User: What is the target here, and where does the binder sit? My sequences are below.
Target, the kinase RsbW: MSGSAVSEHRLDFASPPDDVSAVHDFLAGVWGTEPTVGPEDRMAFELALIELASNVVEHAGGGARVACSLDLAVTGDGLEARLTDDGRPTSVDPSAAALPDASAESGRGLALVGMVVDELRYERDGDRNRWTVRRGRAADGAAH
Starting binder, a 90-residue minibinder: MELFERAIEELLKRLKNAPPSDDEYLEAIFEELLDELEEAFKDSPDEKARQHYDEFKEVLDSMESPESKIAFIILFAAYMGRYFKYRAKR

Computed backbone of the complex, before any changes:
Amino acid sequence: MSGSAVSEHRLDFASPPDDVSAVHDFLAGVWGTEPTVGPEDRMAFELALIELASNVVEHAGGGARVACSLDLAVTGDGLEARLTDDGRPTSVDPSAAALPDASAESGRGLALVGMVVDELRYERDGDRNRWTVRRGRAADGAAH
Amino acid sequence: MELFERAIEELLKRLKNAPPSDDEYLEAIFEELLDELEEAFKDSPDEKARQHYDEFKEVLDSMESPESKIAFIILFAAYMGRYFKYRAKR
């Protein structure tokens, strides 16, 4: 028998008309089907994904529609999500020191996401942005 | 605003290779942040906002790391700001 249970979940949304509440509702559904994901892990991942999705919608908008897809996998080892959008490329680079200004606030939000997850990665793939977020969890799947 | 900026600067010390402040100081910052959050949301007339706060508070109560708690609060404040912005559009 194959090992750990694997569940995969997908949300497609667009801003407009959707907003990040679609992500919140999606995650609530995922947690309902995966009760072994502990409360701290759920909250960390939710806060991270909402912050990331909001940056995508707000940065890539410019008055134009941005189409997004969010793929989330729940395994015994942890949580992994990918957010793909067709918006403009991001110029935010966490390794580059930005001057203190309004754009520094956006970079600081992503830095905080990196503090509550194990991995936050960005890549530009053709005409699409792809964000990967991963947070590990206890091997037995218990909350803590 | 000044409290949140101070808290962010403390967390960013880890990314700048600066020595982190001790846990007692970080706990004091966390308690000040929590007081701000409670005043804003604990008795909010918006039932959904109260529910979000109650769920978040339960998680915070189970955590031990001051740095993690501060990061969670800051991200939660941003989340709630967007929640009210979203409701204003409707």

Model: The target is RsbW, a bacterial serine/threonine-protein kinase best known as an anti-sigma factor. The modelled site is mostly helical. Its greasy centre is target M43, A44, L47, L112, V113, M115 and V116, ringed by charged or polar residues: D19, H24, E46, E51, E58, E105 and R108. Binder helix 4 crosses the centre through F72, L75, F76 and Y79, helix 1 reaches R108 and helix 3 covers M43. The structures are computed, and so is every verdict on binding, which rests on how a structure prediction model rates the interface; nothing here is measured.

User: What happens with E55P/L75G/Y79Q, on helices 3 and 4?

Model: This design ranks far lower in silico, so the parent sequence stays. In the parent, L75 fills a pocket of target L47, E51, L112, V113 and V116, while Y79 hydrogen-bonds to H24. With the substitutions, none of the three positions has a reliably modelled contact. Glycine has no side chain to fill that pocket, and proline tends to break helices, but the three effects can't be separated.

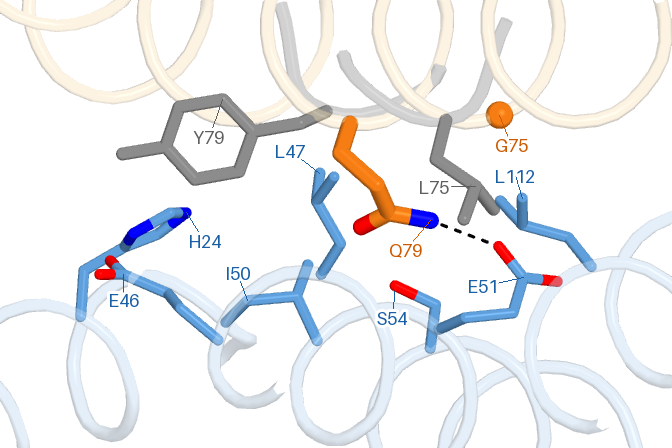
Y79Q and L75G near target H24, L47, I50 and L112; old side chains are gray, new ones orange and target residues blue. The close-ups each come from a single predicted structure, whose polar contacts are dashed; the description keeps to bonds found in a majority of the models.

User: And F76L/Y79W, both on helix 4?

Model: It scores below the parent sequence, which is kept. L76 still touches target L47, as F76 does. W79 keeps I50 but loses the hydrogen bond and packing to H24. New contacts appear elsewhere, including a salt bridge from binder K48 to target D25, yet they don't make up the predicted loss. Leucine offers less surface than phenylalanine, which may contribute.

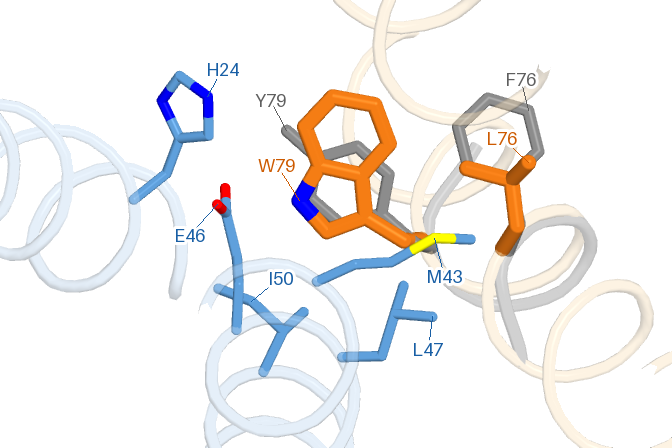
Y79W and F76L, with target H24, M43, L47 and I50.

User: How about L12R on helix 1 with A71G on helix 4?

Model: The pair is predicted to be strongly damaging, and the parent sequence stands. L12 rests on target R108; R12 only grazes D101 and A102. The salt bridge from binder E5 to R108 disappears too, as does the packing of F56 and V59 on M43. A likely reason is that a second positive charge is unwelcome beside R108, though A71G may share the blame.

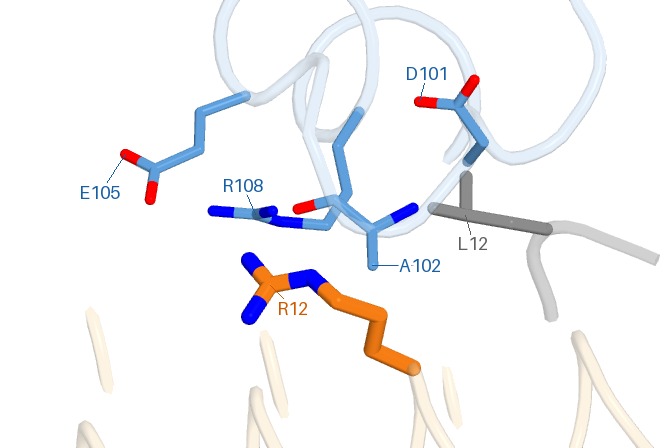
L12R beside target D101, A102, E105 and R108, with the old binder laid onto the new pose.

User: What does L15F/E55W/Y86E do?

Model: It underperforms in silico, so nothing carries over. The larger rings do find partners: F15 meets target L99, and W55 covers R42, M43 and E46. However, E86 places a negative charge near target D19, where Y86 packs in the parent, and helix 1 loses the E5 salt bridge to R108. Charge repulsion at D19 is a plausible part of the cost.

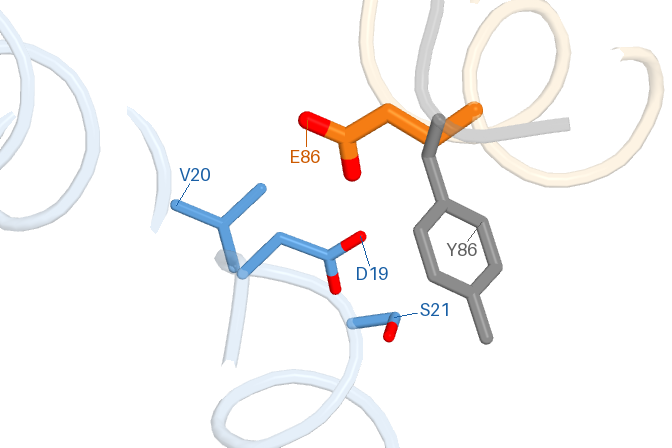
Y86E, with target D19, V20 and S21.

User: Does Y79F/Y86Q change anything?

Model: Hardly: the design scores level with the parent sequence, which remains in place. F79 can't make the hydrogen bond to target H24 but still packs on I50. Q86 stays against D19, and binder R90 gains a salt bridge to D19, which may offset what is lost.

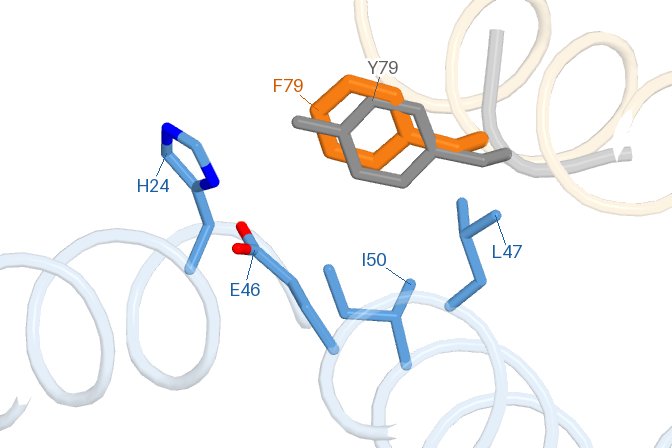
Y79F, with target H24, E46, L47 and I50.

User: Next is S62G/A78R/R82H, one on helix 3 and two on helix 4.

Model: This one outperforms in silico and becomes the parent sequence. A78 only brushes target E51, whereas R78 forms salt bridges with E51 and E105. R82 bridges E51 and E58; H82 gives that up but keeps its hydrogen bond to S54, and binder K85 now pairs with E58. Position 62 touches nothing on the target. The gain plausibly comes from spreading positive charge over three target acids, but no design isolates R78.

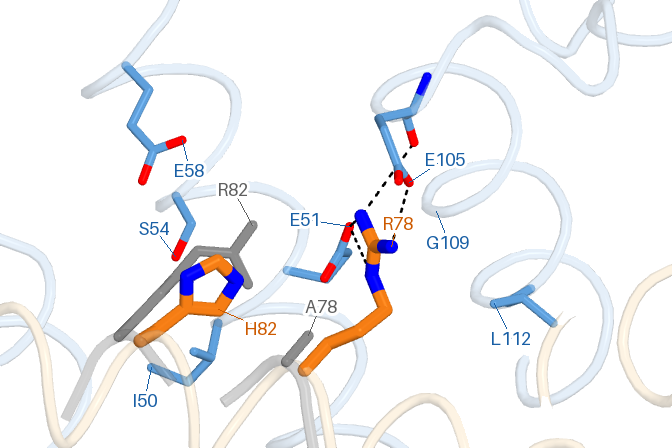
R82H and A78R among target E51, S54, E58 and E105.

User: On that new parent, what about L12K/F56Y/F72M?

Model: It is tolerated, ranking about equal, and the parent sequence is unchanged. K12 packs on target L99. Y56 keeps M43 and adds E46 and L47, with a hydrogen bond to E46. M72 holds M43, A44 and V116 but lets go of E40 and L47. Y79 also loses its hydrogen bond to H24, so gains and losses seem to balance.

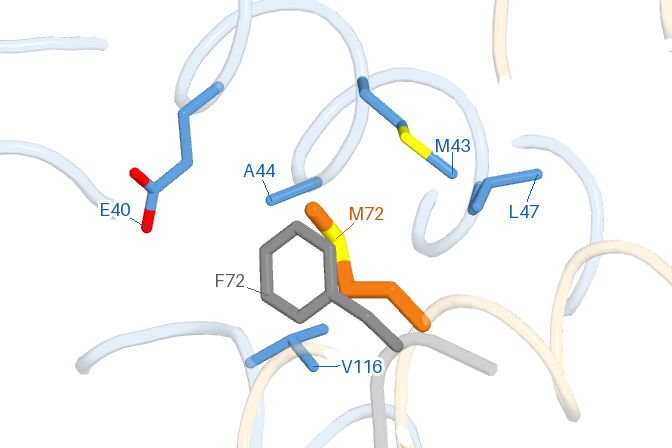
F72M, with target E40, M43, A44, L47 and V116.

User: And H52Y/L75A/Y79F?

Model: It is a poorer predicted binder, and the parent sequence stays. Y52 keeps target H24 and adds a hydrogen bond to it. A75 shrinks to a single contact, L47, where L75 has five. F79 drops the hydrogen bonds to H24 and E46. Y79F is level in its earlier pairing, so the lost bulk at 75 is the likelier cause, though not a proven one.

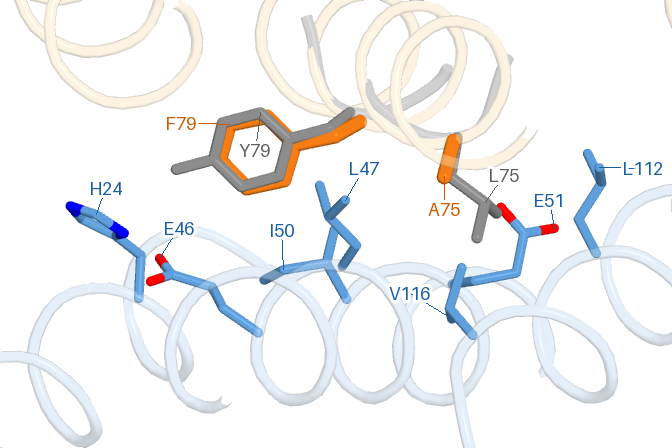
Y79F and L75A, with target H24, L47, E51, L112 and V116.

User: What if E9F, F72M and Y86K are combined?

Model: The result is neutral in silico, and the parent sequence is retained. F9, like E9, meets nothing on the target. M72 keeps M43, A44, L47 and V116, losing only E40; flexible, greasy methionine seems able to stand in for phenylalanine here. K86 swaps D19 and V20 for a hydrogen bond and packing at S21.

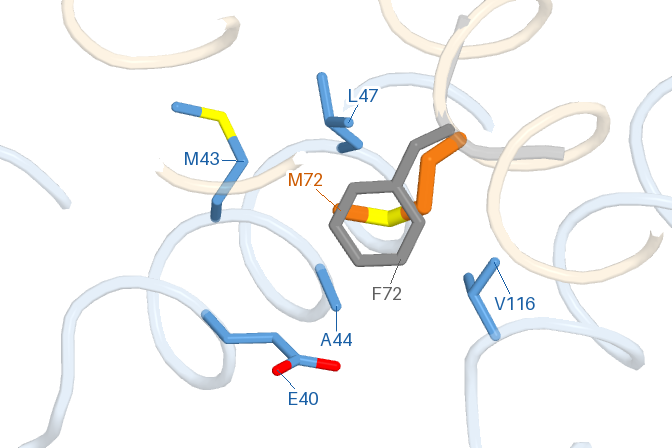
F72M in a second combination, with target E40, M43, A44, L47 and V116.

User: How does E9V/L11A/Y86F fare?

Model: It ranks lower, leaving the parent sequence as it is. L11 packs on target M115, and A11 reaches nothing, probably because it is too short. F86 still covers D19 and gains S21. Binder E5 loses its salt bridge to R108, and K85 its bridge to E58. The contacts point to helix 1, without singling out L11A.

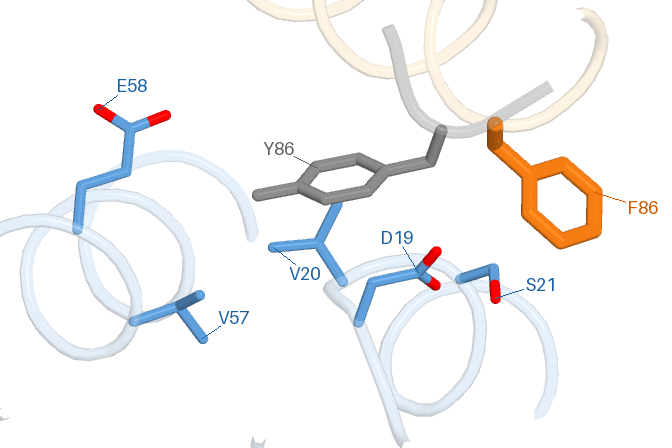
Y86F, with target D19, V20, S21 and E58.

User: And E5D/Y79W?

Model: The computed score barely moves, so the parent sequence is kept. D5 is shorter than E5 but carries the same charge and still bridges target R108. W79 packs on H24, E46, L47 and I50 and keeps a hydrogen bond to E46, losing the one to H24. Since tryptophan is tolerated here, F76L looks the likelier weak point in the earlier F76L/Y79W design, although the parent differs.

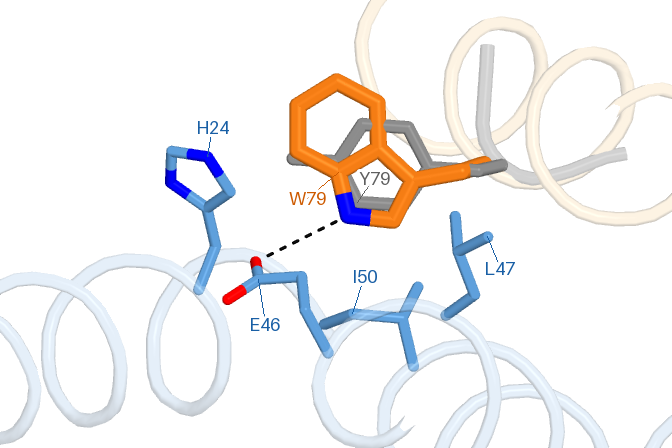
Y79W, with target H24, E46, L47 and I50.

User: What about E55W/I74Y/Y86I?

Model: It scores far below the parent sequence, which is unchanged. W55 packs on target R42, M43 and E46, and Y74 keeps L112 while adding R108. I86 trades D19 for S21 and holds V20. These contacts don't explain so large a predicted drop, and the three substitutions can't be told apart.

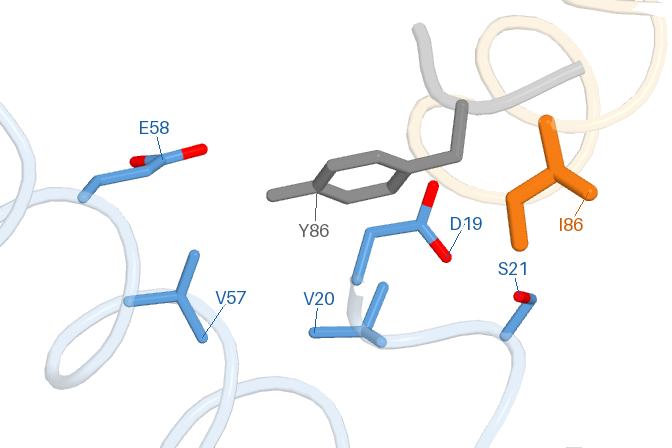
Y86I, with target D19, V20, S21, V57 and E58.

User: Now H52K on helix 3 with F72M on helix 4.

Model: The pair is predicted to be advantageous and becomes the new parent sequence. H52 packs on target H24; K52 instead forms a salt bridge with E46, a sensible match of opposite charges. M72 keeps its greasy contacts except E40. F72M is neutral in two other combinations, which points towards H52K as the source of the gain, but H52K is never tried alone.

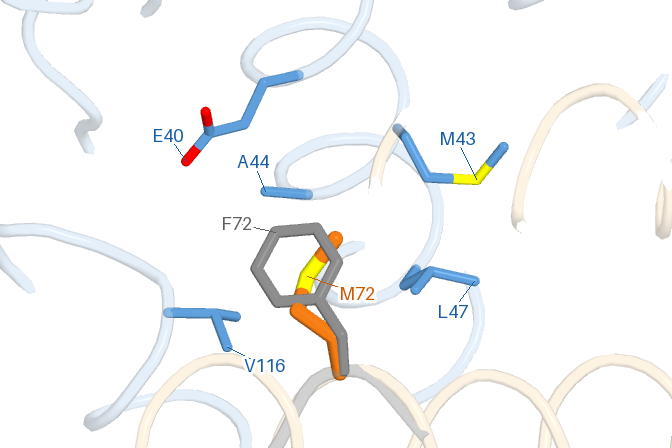
F72M beside H52K's partner region, with target E40, M43, A44, L47 and V116.

User: Does I8L/R90H alter the picture?

Model: No, it ranks alongside the parent sequence, which stays. L8 keeps target R108 and adds L112, a like-for-like greasy exchange. Position 90, in the end loop, has no steady target contact before or after.

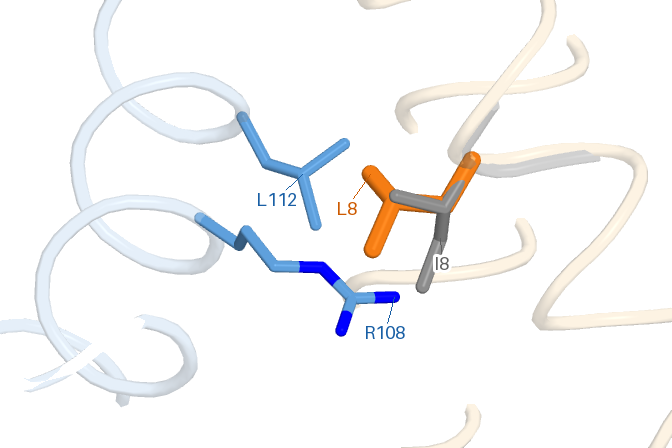
I8L, with target R108 and L112.

User: And K16E/K57M/K85R?

Model: This is a poorer predicted binder, so the parent sequence holds. E16 gains a salt bridge to target R108, but E5 loses its own, and I8 and L11 lose their packing on R108 and M115. One new bridge seems to come at the expense of helix 1's existing grip. R85 also merely grazes E58, which K85 bridges, while position 57 touches nothing.

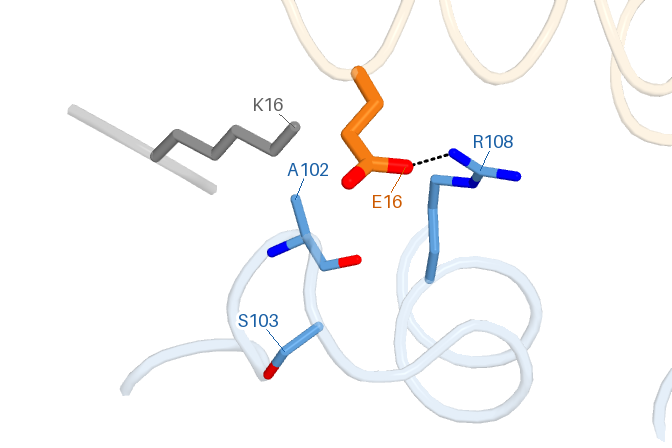
K16E near target A102, S103 and R108, with the old binder laid onto the new pose.

User: What about K16E with I74M and Y86A?

Model: It underperforms too, and the parent sequence remains. E16 again takes R108 while E5, I8 and L11 lose their contacts. M74 still packs on target L112, and A86 keeps D19 but not V20. The repeated disturbance of helix 1 makes K16E a suspect, though it has company in both designs.

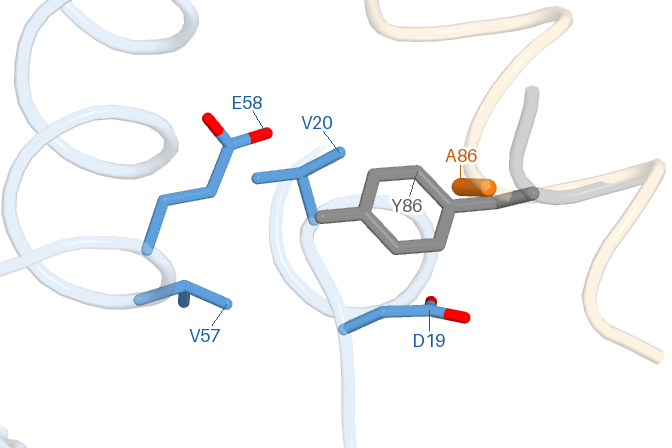
Y86A, with target D19, V20, V57 and E58.

User: Then Q51A/A71V?

Model: It is tolerated, with no real change in predicted rank, and the parent sequence stays. V71 keeps target M115 and adds V116, but M72 loses V116, so the greasy contact seems merely to change hands. Position 51 makes no steady contact either way.

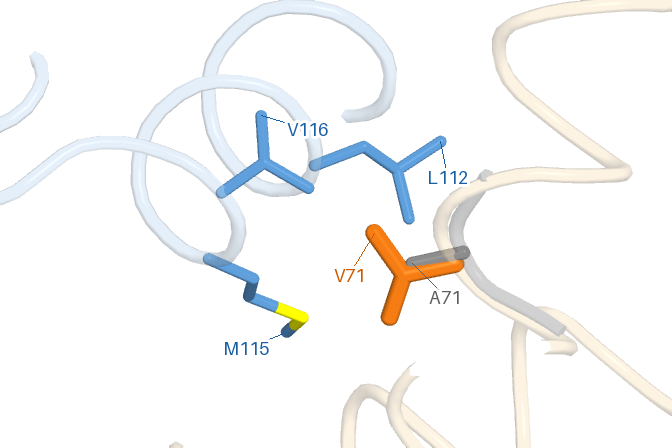
A71V, with target L112, M115 and V116.

User: And I8L again, this time with L33G on helix 2?

Model: This design scores below the parent sequence, which is kept. L8 again packs on target R108 and L112, and I8L is neutral beside R90H, so suspicion falls on L33G. L33 never touches the target; glycine may loosen the binder's own helix instead.

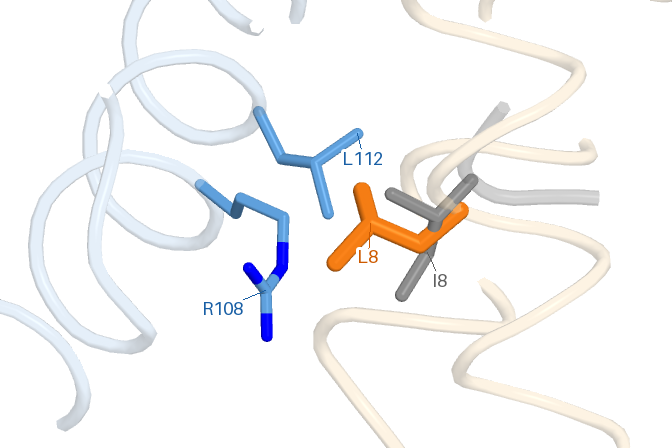
I8L alongside L33G, with target R108 and L112.

User: Last, S68L/R90H?

Model: It comes out level in silico, so the parent sequence is final. L68 only skims target M115, and H90, like R90, meets nothing steady.

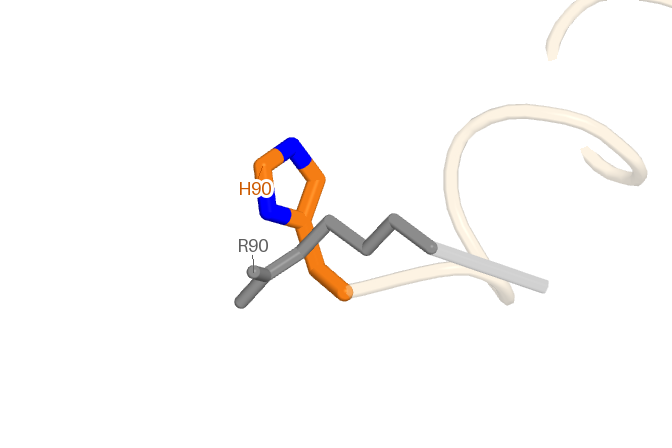
R90H, with no target residue close enough to be drawn.

User: So which design is best overall, and what does this target want?

Model: The best is the parent from H52K/F72M, which is also a better predicted binder than the start. It carries H52K, S62G, F72M, A78R and R82H.
Final binder: MELFERAIEELLKRLKNAPPSDDEYLEAIFEELLDELEEAFKDSPDEKARQKYDEFKEVLDGMESPESKIAMIILFARYMGHYFKYRAKR

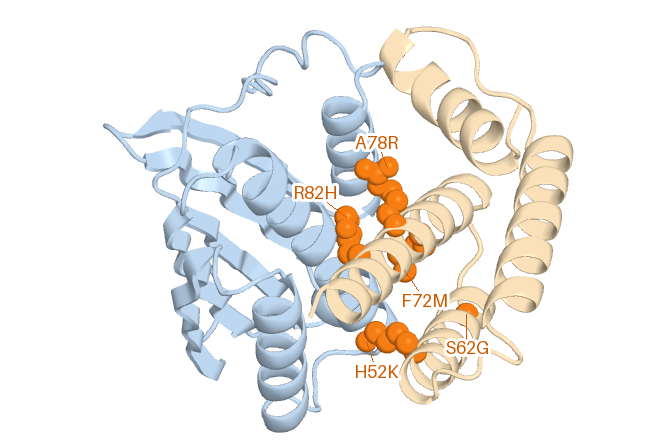
The whole final complex, target pale blue and binder pale orange, with side chains that differ from the start as orange spheres.

Model: The predictions favor a greasy strip on helix 4. Position 75 wants leucine's bulk, since both designs that shrink it rank lower, albeit with other changes. Position 72 accepts phenylalanine or methionine, and 79 a large aromatic: tyrosine, phenylalanine and tryptophan each appear in a level design, though also in a poorer one.

Around that strip, charge should oppose the target's. Lysine at 52 faces E46, arginine at 78 faces E51 and E105, and lysine at 85 faces E58; the first two arrive in improved designs, but never alone. On helix 1, an acid at 5 suits R108, with isoleucine or leucine at 8 and leucine at 11 beside it.

The predictions advise against glutamate at 16, which accompanies loss of the E5 bridge both times, and against tryptophan at 55, which adds contacts yet sits in two poorer designs. At 86, glutamine and lysine appear in level designs, while glutamate, phenylalanine, isoleucine and alanine appear in poorer ones; as all are combined with other changes, tyrosine is the cautious choice. Glycine within helices also looks risky, as at 33, although G62 sits in the best design. More contacts alone don't guarantee a better prediction.